Interviewer: The target is arsenate reductase from a Porticoccaceae bacterium: MDYIYGIKTCDKVKKAVSWLQNNGVEYQYVDLRSKTFDNSKVDDWLRQVGSEQLLNKKSRTWRNLDESITSNIQDSHILSLLVEYPTLIKRPILESSDKLIIDFDEEKYLTFYTKKR

The starting binder is this nanobody, numbered sequentially along its chain: QVQLVESGGGLVQPGGRLRLSCAASGFTFSTYVMQWYRQSPGTERELVAAILPKGGAADYGDSVKGRFTISRDNAKTTVYLEMNSLKPEDTATYYCSARNNYDEYWGRGTQVTVSS

Predicted starting complex, target first:
Amino acid sequence: MDYIYGIKTCDKVKKAVSWLQNNGVEYQYVDLRSKTFDNSKVDDWLRQVGSEQLLNKKSRTWRNLDESITSNIQDSHILSLLVEYPTLIKRPILESSDKLIIDFDEEKYLTFYTKKR
Amino acid sequence: QVQLVESGGGLVQPGGRLRLSCAASGFTFSTYVMQWYRQSPGTERELVAAILPKGGAADYGDSVKGRFTISRDNAKTTVYLEMNSLKPEDTATYYCSARNNYDEYWGRGTQVTVSS
């Protein structure tokens, strides 16, 4: 089972879901702000790809954070920030088995689903 | 019993064209990614083309892009490869493959030879 993690109102998440639906790819949508979302997934993603790949520094949430937090951020605090502010997570995240694709890129999705995995 | 049966291979002159077919049975064809691979002696199989289950999106190997077209007919459970502007380096055994997250099936292959 493949999973798309995101926030429903995000344009890139909508594009990814539409792309999967239009091409007949099986997936399950998981909302990052859902009360049932398992935040241990965020820790797993951080370990797998690192904070540089996962942290959305282009978000309004990031720009509104206190400079003392953003200028002095350490790995031990990143997980807590992402859990408290899900909009700091780059999205969508496509998870298939043990592989992740961060952000939506139509060519990356096409290559992922058309080549041998 | 899953079957993938390729046909339409043969000998053709450089610049010629061929149309390969792969008839599928024994699985739910419309939910699988369909692919064409090729292999020459002494080399690994290389992906030639792939088409997603609904037929709206396809991808190609760099060496065949613009010359080959993959398509599928889900009602006939058949995938096709239209090969145009054939070159000697396209000479290979062409294999049909069906894949999803759980299963991968292969045909026995059909020979394409491009030679003057």
């Amino acid at each position: 089972m493949d999973y798309i993690y995101g926030i429903k109102t995000c344009d890139k998440v909508k594009k990814a879901v539409s792309w999967l639906q239009n091409n007949g790819v099986e997936y399950q949508y998981v909302d990052l702000r859902s009360k049932t979302f398992d935040n241990s997934k965020v820790d797993d993603w951080l370990r797998q790809v690192g904070s540089e790949q996962l942290l959305n520094k282009k978000s309004r949430t990031w720009r509104n954070l206190d400079e003392s937090i953003t200028s002095n951020i350490q790995d031990s605090h990143i997980l807590s920030l992402l859990v408290e502010y899900p909009t700091l997570i780059k999205r969508p995240i496509l998870e298939s088995s043990d592989k992740l694709i961060i952000d939506f890129d139509e060519e990356k999705y096409l290559t992922f689903y058309t080549k041998k995995r | 019993q899953v079957q993938l049966v390729e046909s339409g291979g043969g000998l053709v002159q450089p610049g010629g064209r061929l149309r390969l077919s792969c008839a599928a049975s024994g699985f739910t064809f419309s939910t699988y990614v369909m692919q064409w691979y090729r292999q020459s002696p002494g080399t690994e199989r290389e992906l030639v083309a792939a088409i997603l289950p609904k037929g709206g999106a396809a991808d190609y190997g760099d060496s065949v892009k613009g010359r080959f077209t993959i398509s599928r007919d889900n009602a006939k459970t058949t995938v096709y490869l239209e090969m145009n502007s054939l070159k000697p380096e396209d000479t290979a055994t062409y294999y049909c493959s069906a894949r999803n997250n759980y299963d991968e099936y292969w045909g026995r292959g059909t020979q394409v030879t491009v030679s003057s």

Where do they meet?

Designer: The binder's CDR2 lies against target Trp19, Asn23, Gly24, Leu110, Tyr113 and Thr114. CDR3 reaches both ends of the target chain, and Gln35 in CDR1 hydrogen-bonds to target Thr114's backbone. All structures and binding outcomes here are computed predictions, not measurements.

Interviewer: Does L52D strengthen or weaken binding?

Designer: It is predicted to weaken it, leaving no reliable pose. Leu52 in CDR2 nestles among target Trp19, Asn23, Leu110, Tyr113 and Thr114. Burying a charge in that largely nonpolar patch is probably costly.

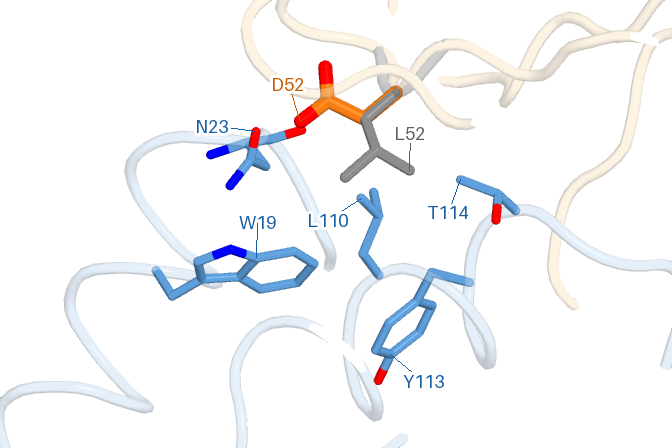
L52D is overlaid on the earlier pose near target Trp19, Leu110 and Tyr113, with the old side chain gray, the new orange and target residues blue. The close-ups each come from a single predicted structure, whose polar contacts are dashed; the discussion ignores those that don't recur across predictions.

Interviewer: How would you categorise P53Q?

Designer: Affinity-reducing, as modelled. Pro53 rests against target Gly24, and with glutamine the binder's placement becomes uncertain. Proline may steady this version of the loop.

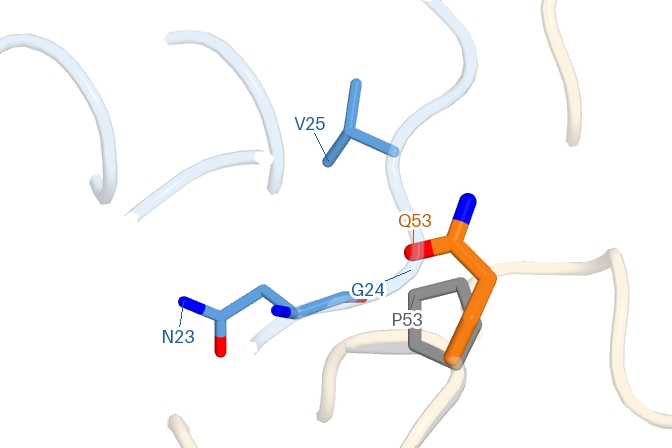
P53Q is shown with target Asn23, Gly24 and Val25.

Interviewer: Does Y102F make the binder stickier?

Designer: No, it is predicted to be less sticky. Tyr102 in CDR3 hydrogen-bonds to target Met1's backbone. Phenylalanine lacks the hydroxyl and yields no dependable pose, suggesting that group helps anchor the loop.

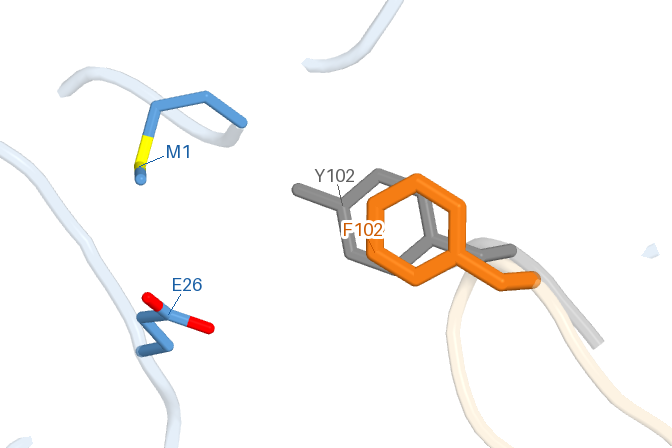
Y102F is shown with target Met1 and Glu26.

Interviewer: What do A50K, K54R and D59E do to affinity?

Designer: They reduce predicted affinity, and no convincing complex forms. In the running best, Ala50 touches target Thr114, Lys54 bonds to target Gln21's backbone, and Asp59 meets target Leu110 and Thr114. All three replacements are larger and could crowd the interface, but none is isolated.

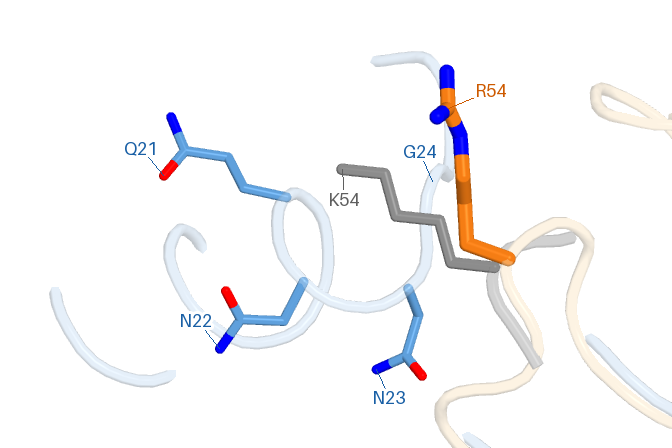
K54R is overlaid on the earlier pose near target Gln21, Asn23 and Gly24.

Interviewer: Do P53Q, K54T and R99Y strengthen or weaken binding?

Designer: They are predicted to strengthen it greatly, and all three enter the running best. Gln53 and Thr54 make backbone-to-backbone hydrogen bonds with target Asn23, and Thr54 bonds to target Asn22's backbone where Lys54 reached Gln21. In CDR3, Tyr99 gives up arginine's backbone bonds but still touches target Lys116, while Asn101 gains a bond to target Ser96. Since P53Q alone fares worse, its effect apparently depends on the accompanying edits.

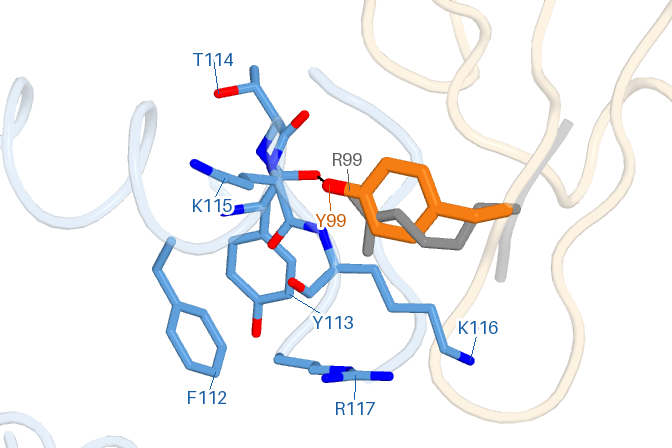
R99Y is shown with target Tyr113, Lys115, Lys116 and Arg117.

Interviewer: Which category fits A50Y?

Designer: Strongly affinity-reducing in the prediction, with no trustworthy pose. Ala50's methyl group sits against target Thr114, probably leaving too little room for a ring.

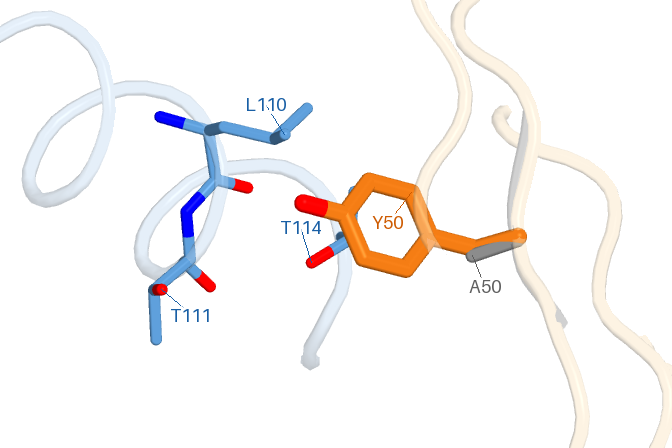
A50Y is overlaid on the earlier pose near target Leu110 and Thr114.

Interviewer: Is a candidate with D59I, Y99D and E104R stickier?

Designer: No, far less sticky by prediction, and its placement is unresolved. Asp59 touches target Leu110 and Thr114, while Tyr99 and Glu104 flank target Lys116. Swapping glutamate for arginine beside that lysine could cause repulsion, though the other edits may contribute.

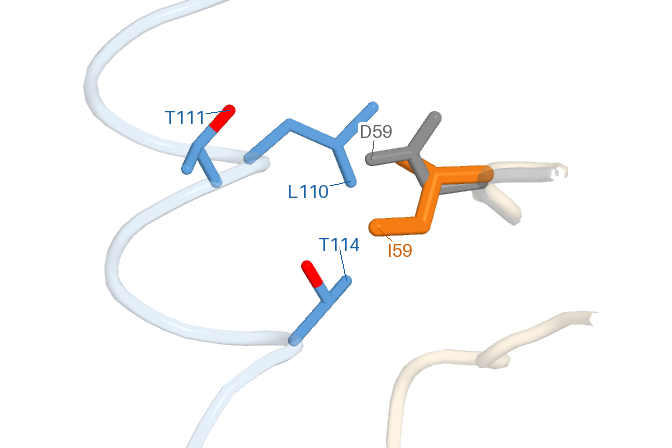
D59I is overlaid on the earlier pose near target Leu110 and Thr114.

Interviewer: What happens to affinity with A50K, Y99M and N100G?

Designer: Predicted affinity falls sharply, without a settled pose. Lysine may crowd target Thr114, methionine removes the ring beside target Lys116, and glycine may loosen CDR3 where Asn100 only grazes that lysine. Their effects can't be separated.

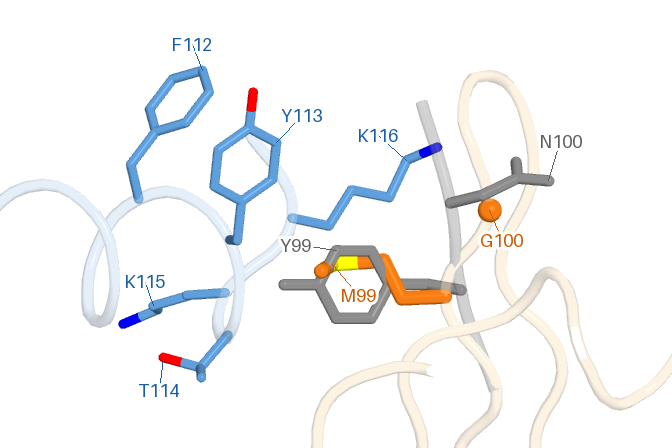
Y99M and N100G are overlaid on the earlier pose near target Tyr113, Lys115 and Lys116.

Interviewer: Is binding stronger or weaker with L52Y?

Designer: It is predicted to be much weaker, with no credible pose. Leucine's space between target Trp19, Leu110 and Tyr113 seems to suit neither a bulky ring nor the earlier aspartate's charge.

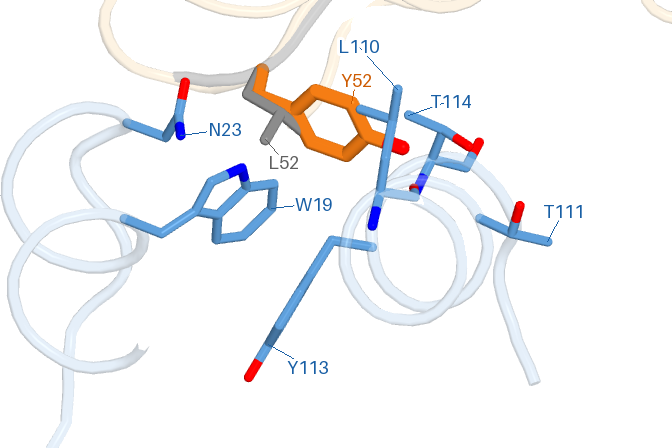
L52Y is overlaid on the earlier pose near target Trp19, Leu110 and Tyr113.

Interviewer: How do you classify A50F?

Designer: As heavily affinity-reducing in the model. Phenylalanine, like tyrosine, leaves the complex ill-defined, which points to bulk against target Thr114 as the trouble, rather than tyrosine's hydroxyl.

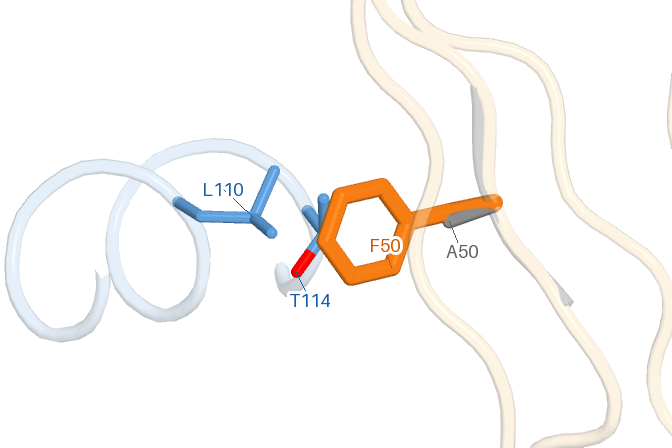
A50F is overlaid on the earlier pose near target Leu110 and Thr114.

Interviewer: Do Q53N, Y99R and E104D add stickiness?

Designer: No, predicted stickiness drops steeply, and no firm pose emerges. Gln53 bonds to target Asn23 through its backbone, which asparagine could also do. Beside target Lys116, Arg99 adds positive charge and Asp104 has less reach than glutamate, so CDR3 is a plausible but unproven cause.

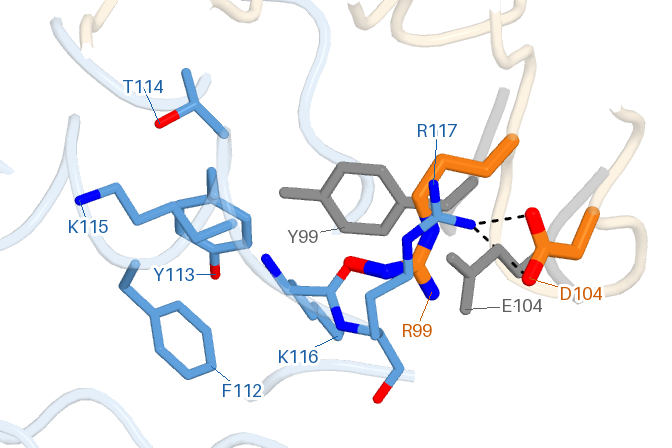
Y99R and E104D are shown with target Lys115, Lys116 and Arg117.

Interviewer: How do L52I, T54V and E104I affect affinity?

Designer: They lower it in the prediction. Ile52 keeps target Trp19 and Asn23 and reaches Val25, but loses Leu110, Tyr113 and Thr114. Val54, lacking threonine's hydroxyl, drops the bond to target Asn22, and Ile104 leaves target Lys116. Binder Gln53 and Ala57 also lose their bonds to target Asn23. The added nonpolar contacts apparently don't compensate.

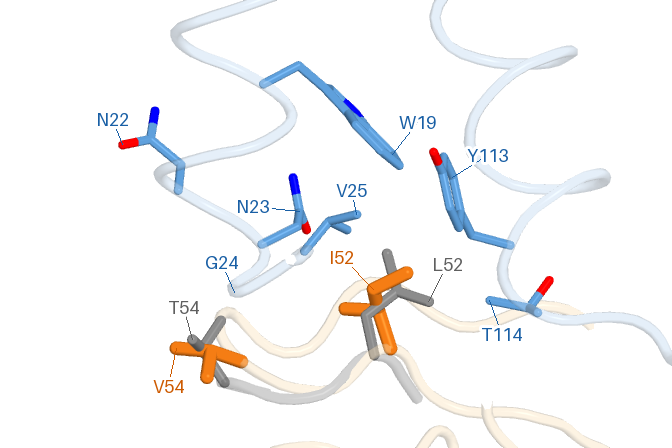
L52I and T54V are shown with target Trp19, Asn22, Asn23 and Val25.

Interviewer: Do G56S, N100T and D103E tighten or loosen binding?

Designer: They are predicted to tighten it, and all three join the running best. Gly56 only brushes target Asn23, whereas Ser56 hydrogen-bonds to target Asn22's backbone. Thr100 and Glu103 make no lasting contact, yet binder Tyr102 gains bonds to target Asp2 and Ser97's backbone as binder Asn101 releases Asp2. Either loop could account for the gain.

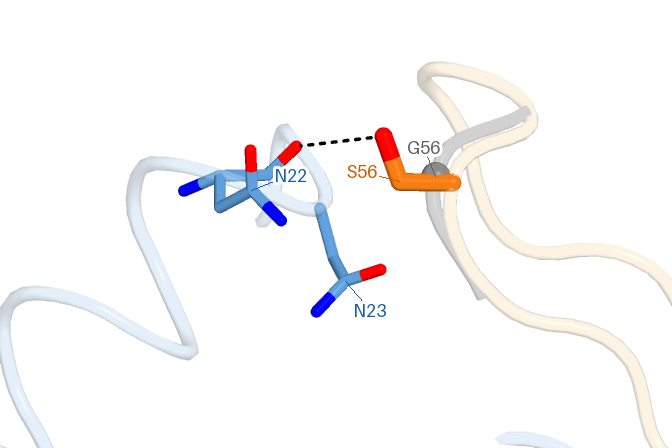
G56S is shown with target Asn22 and Asn23.

Interviewer: Where would you place Y99R on its own?

Designer: Among the predicted affinity-reducing edits. Tyr99 leans on target Lys116. Arginine bonds to the backbone of target Tyr113, Thr114 and Lys115, but brings its positive charge near target Arg117, and binder Tyr102 loses its new bonds. Repulsion and those losses seem to outweigh the additions.

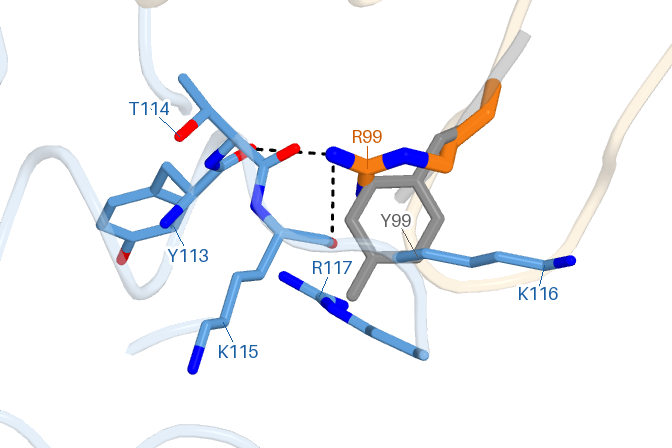
Y99R is shown with target Tyr113, Thr114, Lys115 and Arg117.

Interviewer: Does A57T make it stickier?

Designer: Yes, it is predicted to be stickier and becomes the running best. Ala57 offers target Asn23 only a backbone bond. Thr57 hydrogen-bonds to Asn23 and also touches target Leu110, its hydroxyl and methyl plausibly suiting this polar–nonpolar boundary. The gain comes even though binder Leu52 loses target Leu110 and Thr114, and binder Asp59 loses Thr114.

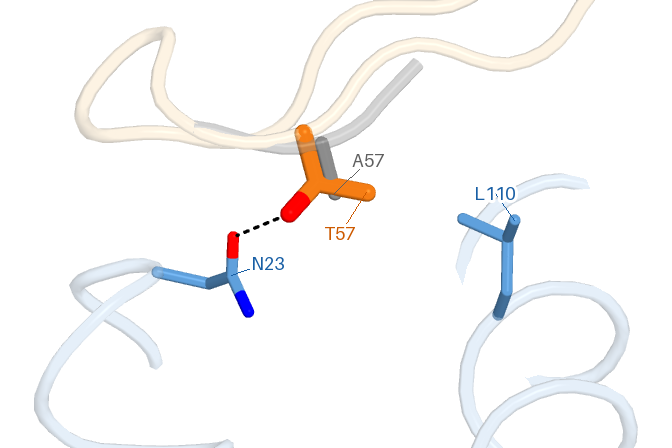
A57T is shown with target Asn23 and Leu110.

Interviewer: With Thr57 present, what does Y99R do to affinity?

Designer: It reduces computed affinity. Tyr99 now lies along target Tyr113, Thr114 and Lys116 and bonds to Lys115's backbone. Arginine keeps that bond and Lys116, but loses the other contacts and again approaches target Arg117. A new bond from binder Asp59 to target Thr114 doesn't appear to offset this.

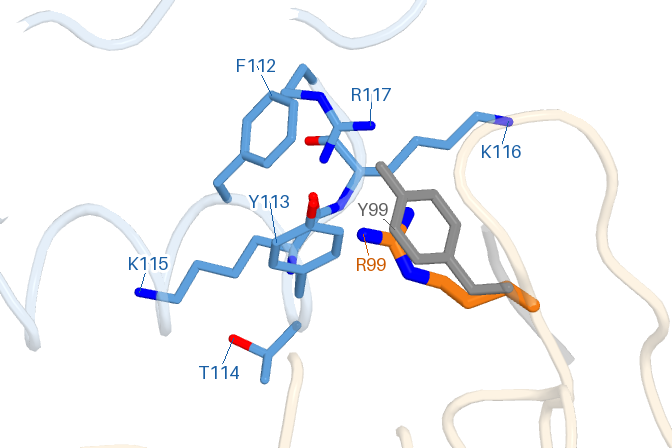
Y99R is shown with target Tyr113, Lys115, Lys116 and Arg117.

Interviewer: Do L52V, D59Y and Y99H strengthen or weaken binding?

Designer: They are predicted to weaken it severely, leaving the pose in doubt. Val52 has less reach toward target Trp19, Tyr59 adds bulk beside target Leu110, and His99 offers a smaller ring to the target's tail. Any could be responsible.

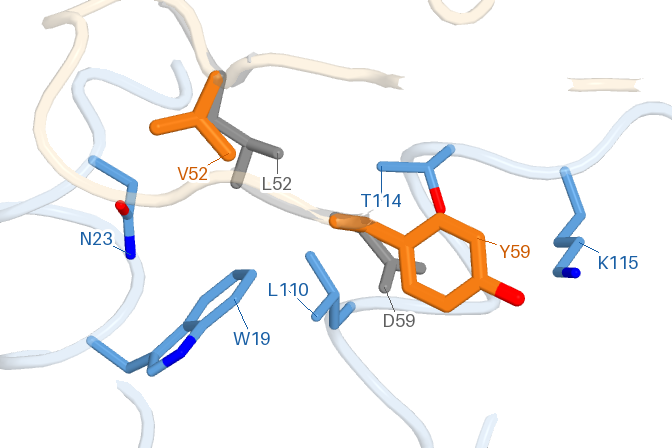
D59Y and L52V are overlaid on the earlier pose near target Trp19, Leu110 and Thr114.

Interviewer: How would you categorise L52I, T57S and D59N?

Designer: Affinity-reducing, as predicted. Ser57 preserves threonine's contacts, but Ile52 loses target Trp19 and Asn59 leaves target Leu110. Binder Gln53 and Thr54 lose their backbone bonds to target Asn23, and binder Ser56 switches from target Asn22 to Asn23. CDR2 seems to shift, though no single edit can be blamed.

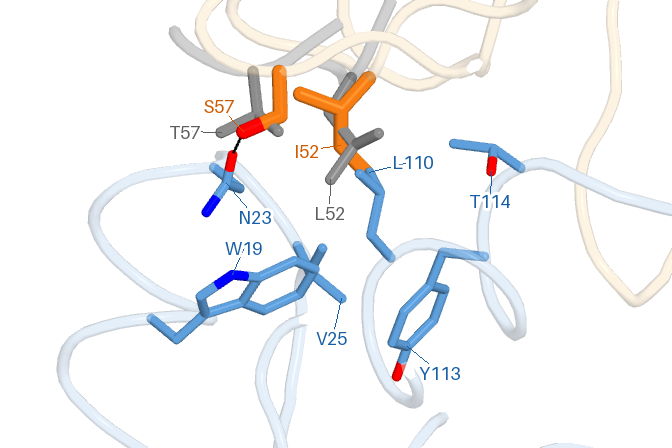
L52I and T57S are shown with target Trp19, Asn23 and Leu110.

Interviewer: Which design comes out best overall?

Designer: The one carrying P53Q, K54T, G56S, A57T, R99Y, N100T and D103E: QVQLVESGGGLVQPGGRLRLSCAASGFTFSTYVMQWYRQSPGTERELVAAILQTGSTADYGDSVKGRFTISRDNAKTTVYLEMNSLKPEDTATYYCSAYTNYEEYWGRGTQVTVSS

Its predicted binding is far better than the starting design's, with moderate confidence in the interface.

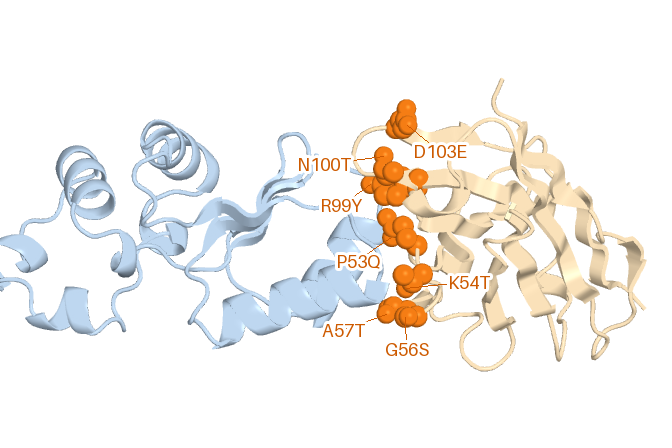
The final complex shows the target in pale blue, the binder in pale orange and the changed side chains as orange spheres.

Interviewer: What does this target want from a binder?

Designer: In CDR2, the predictions favor a small Ala50 against target Thr114 and Leu52 against target Trp19. They favor backbone bonds from Gln53 and Thr54 to target Asn23, and small hydroxyl-bearing residues at binder positions 54, 56 and 57 around target Asn22 and Asn23. Thr57 and Asp59 cover target Leu110.

In CDR3, they favor a neutral aromatic Tyr99 along the target's tail, Tyr102 with its hydroxyl near target Met1, Asp2 and Ser97, and Glu104 forming a salt bridge with target Lys116. Support for positions 53, 54, 56, 59 and 104 comes from combined edits and is less certain.

They disfavor bulk at binder position 50, aspartate or tyrosine at 52, phenylalanine at 102, and a positive charge at 99 beside target Arg117.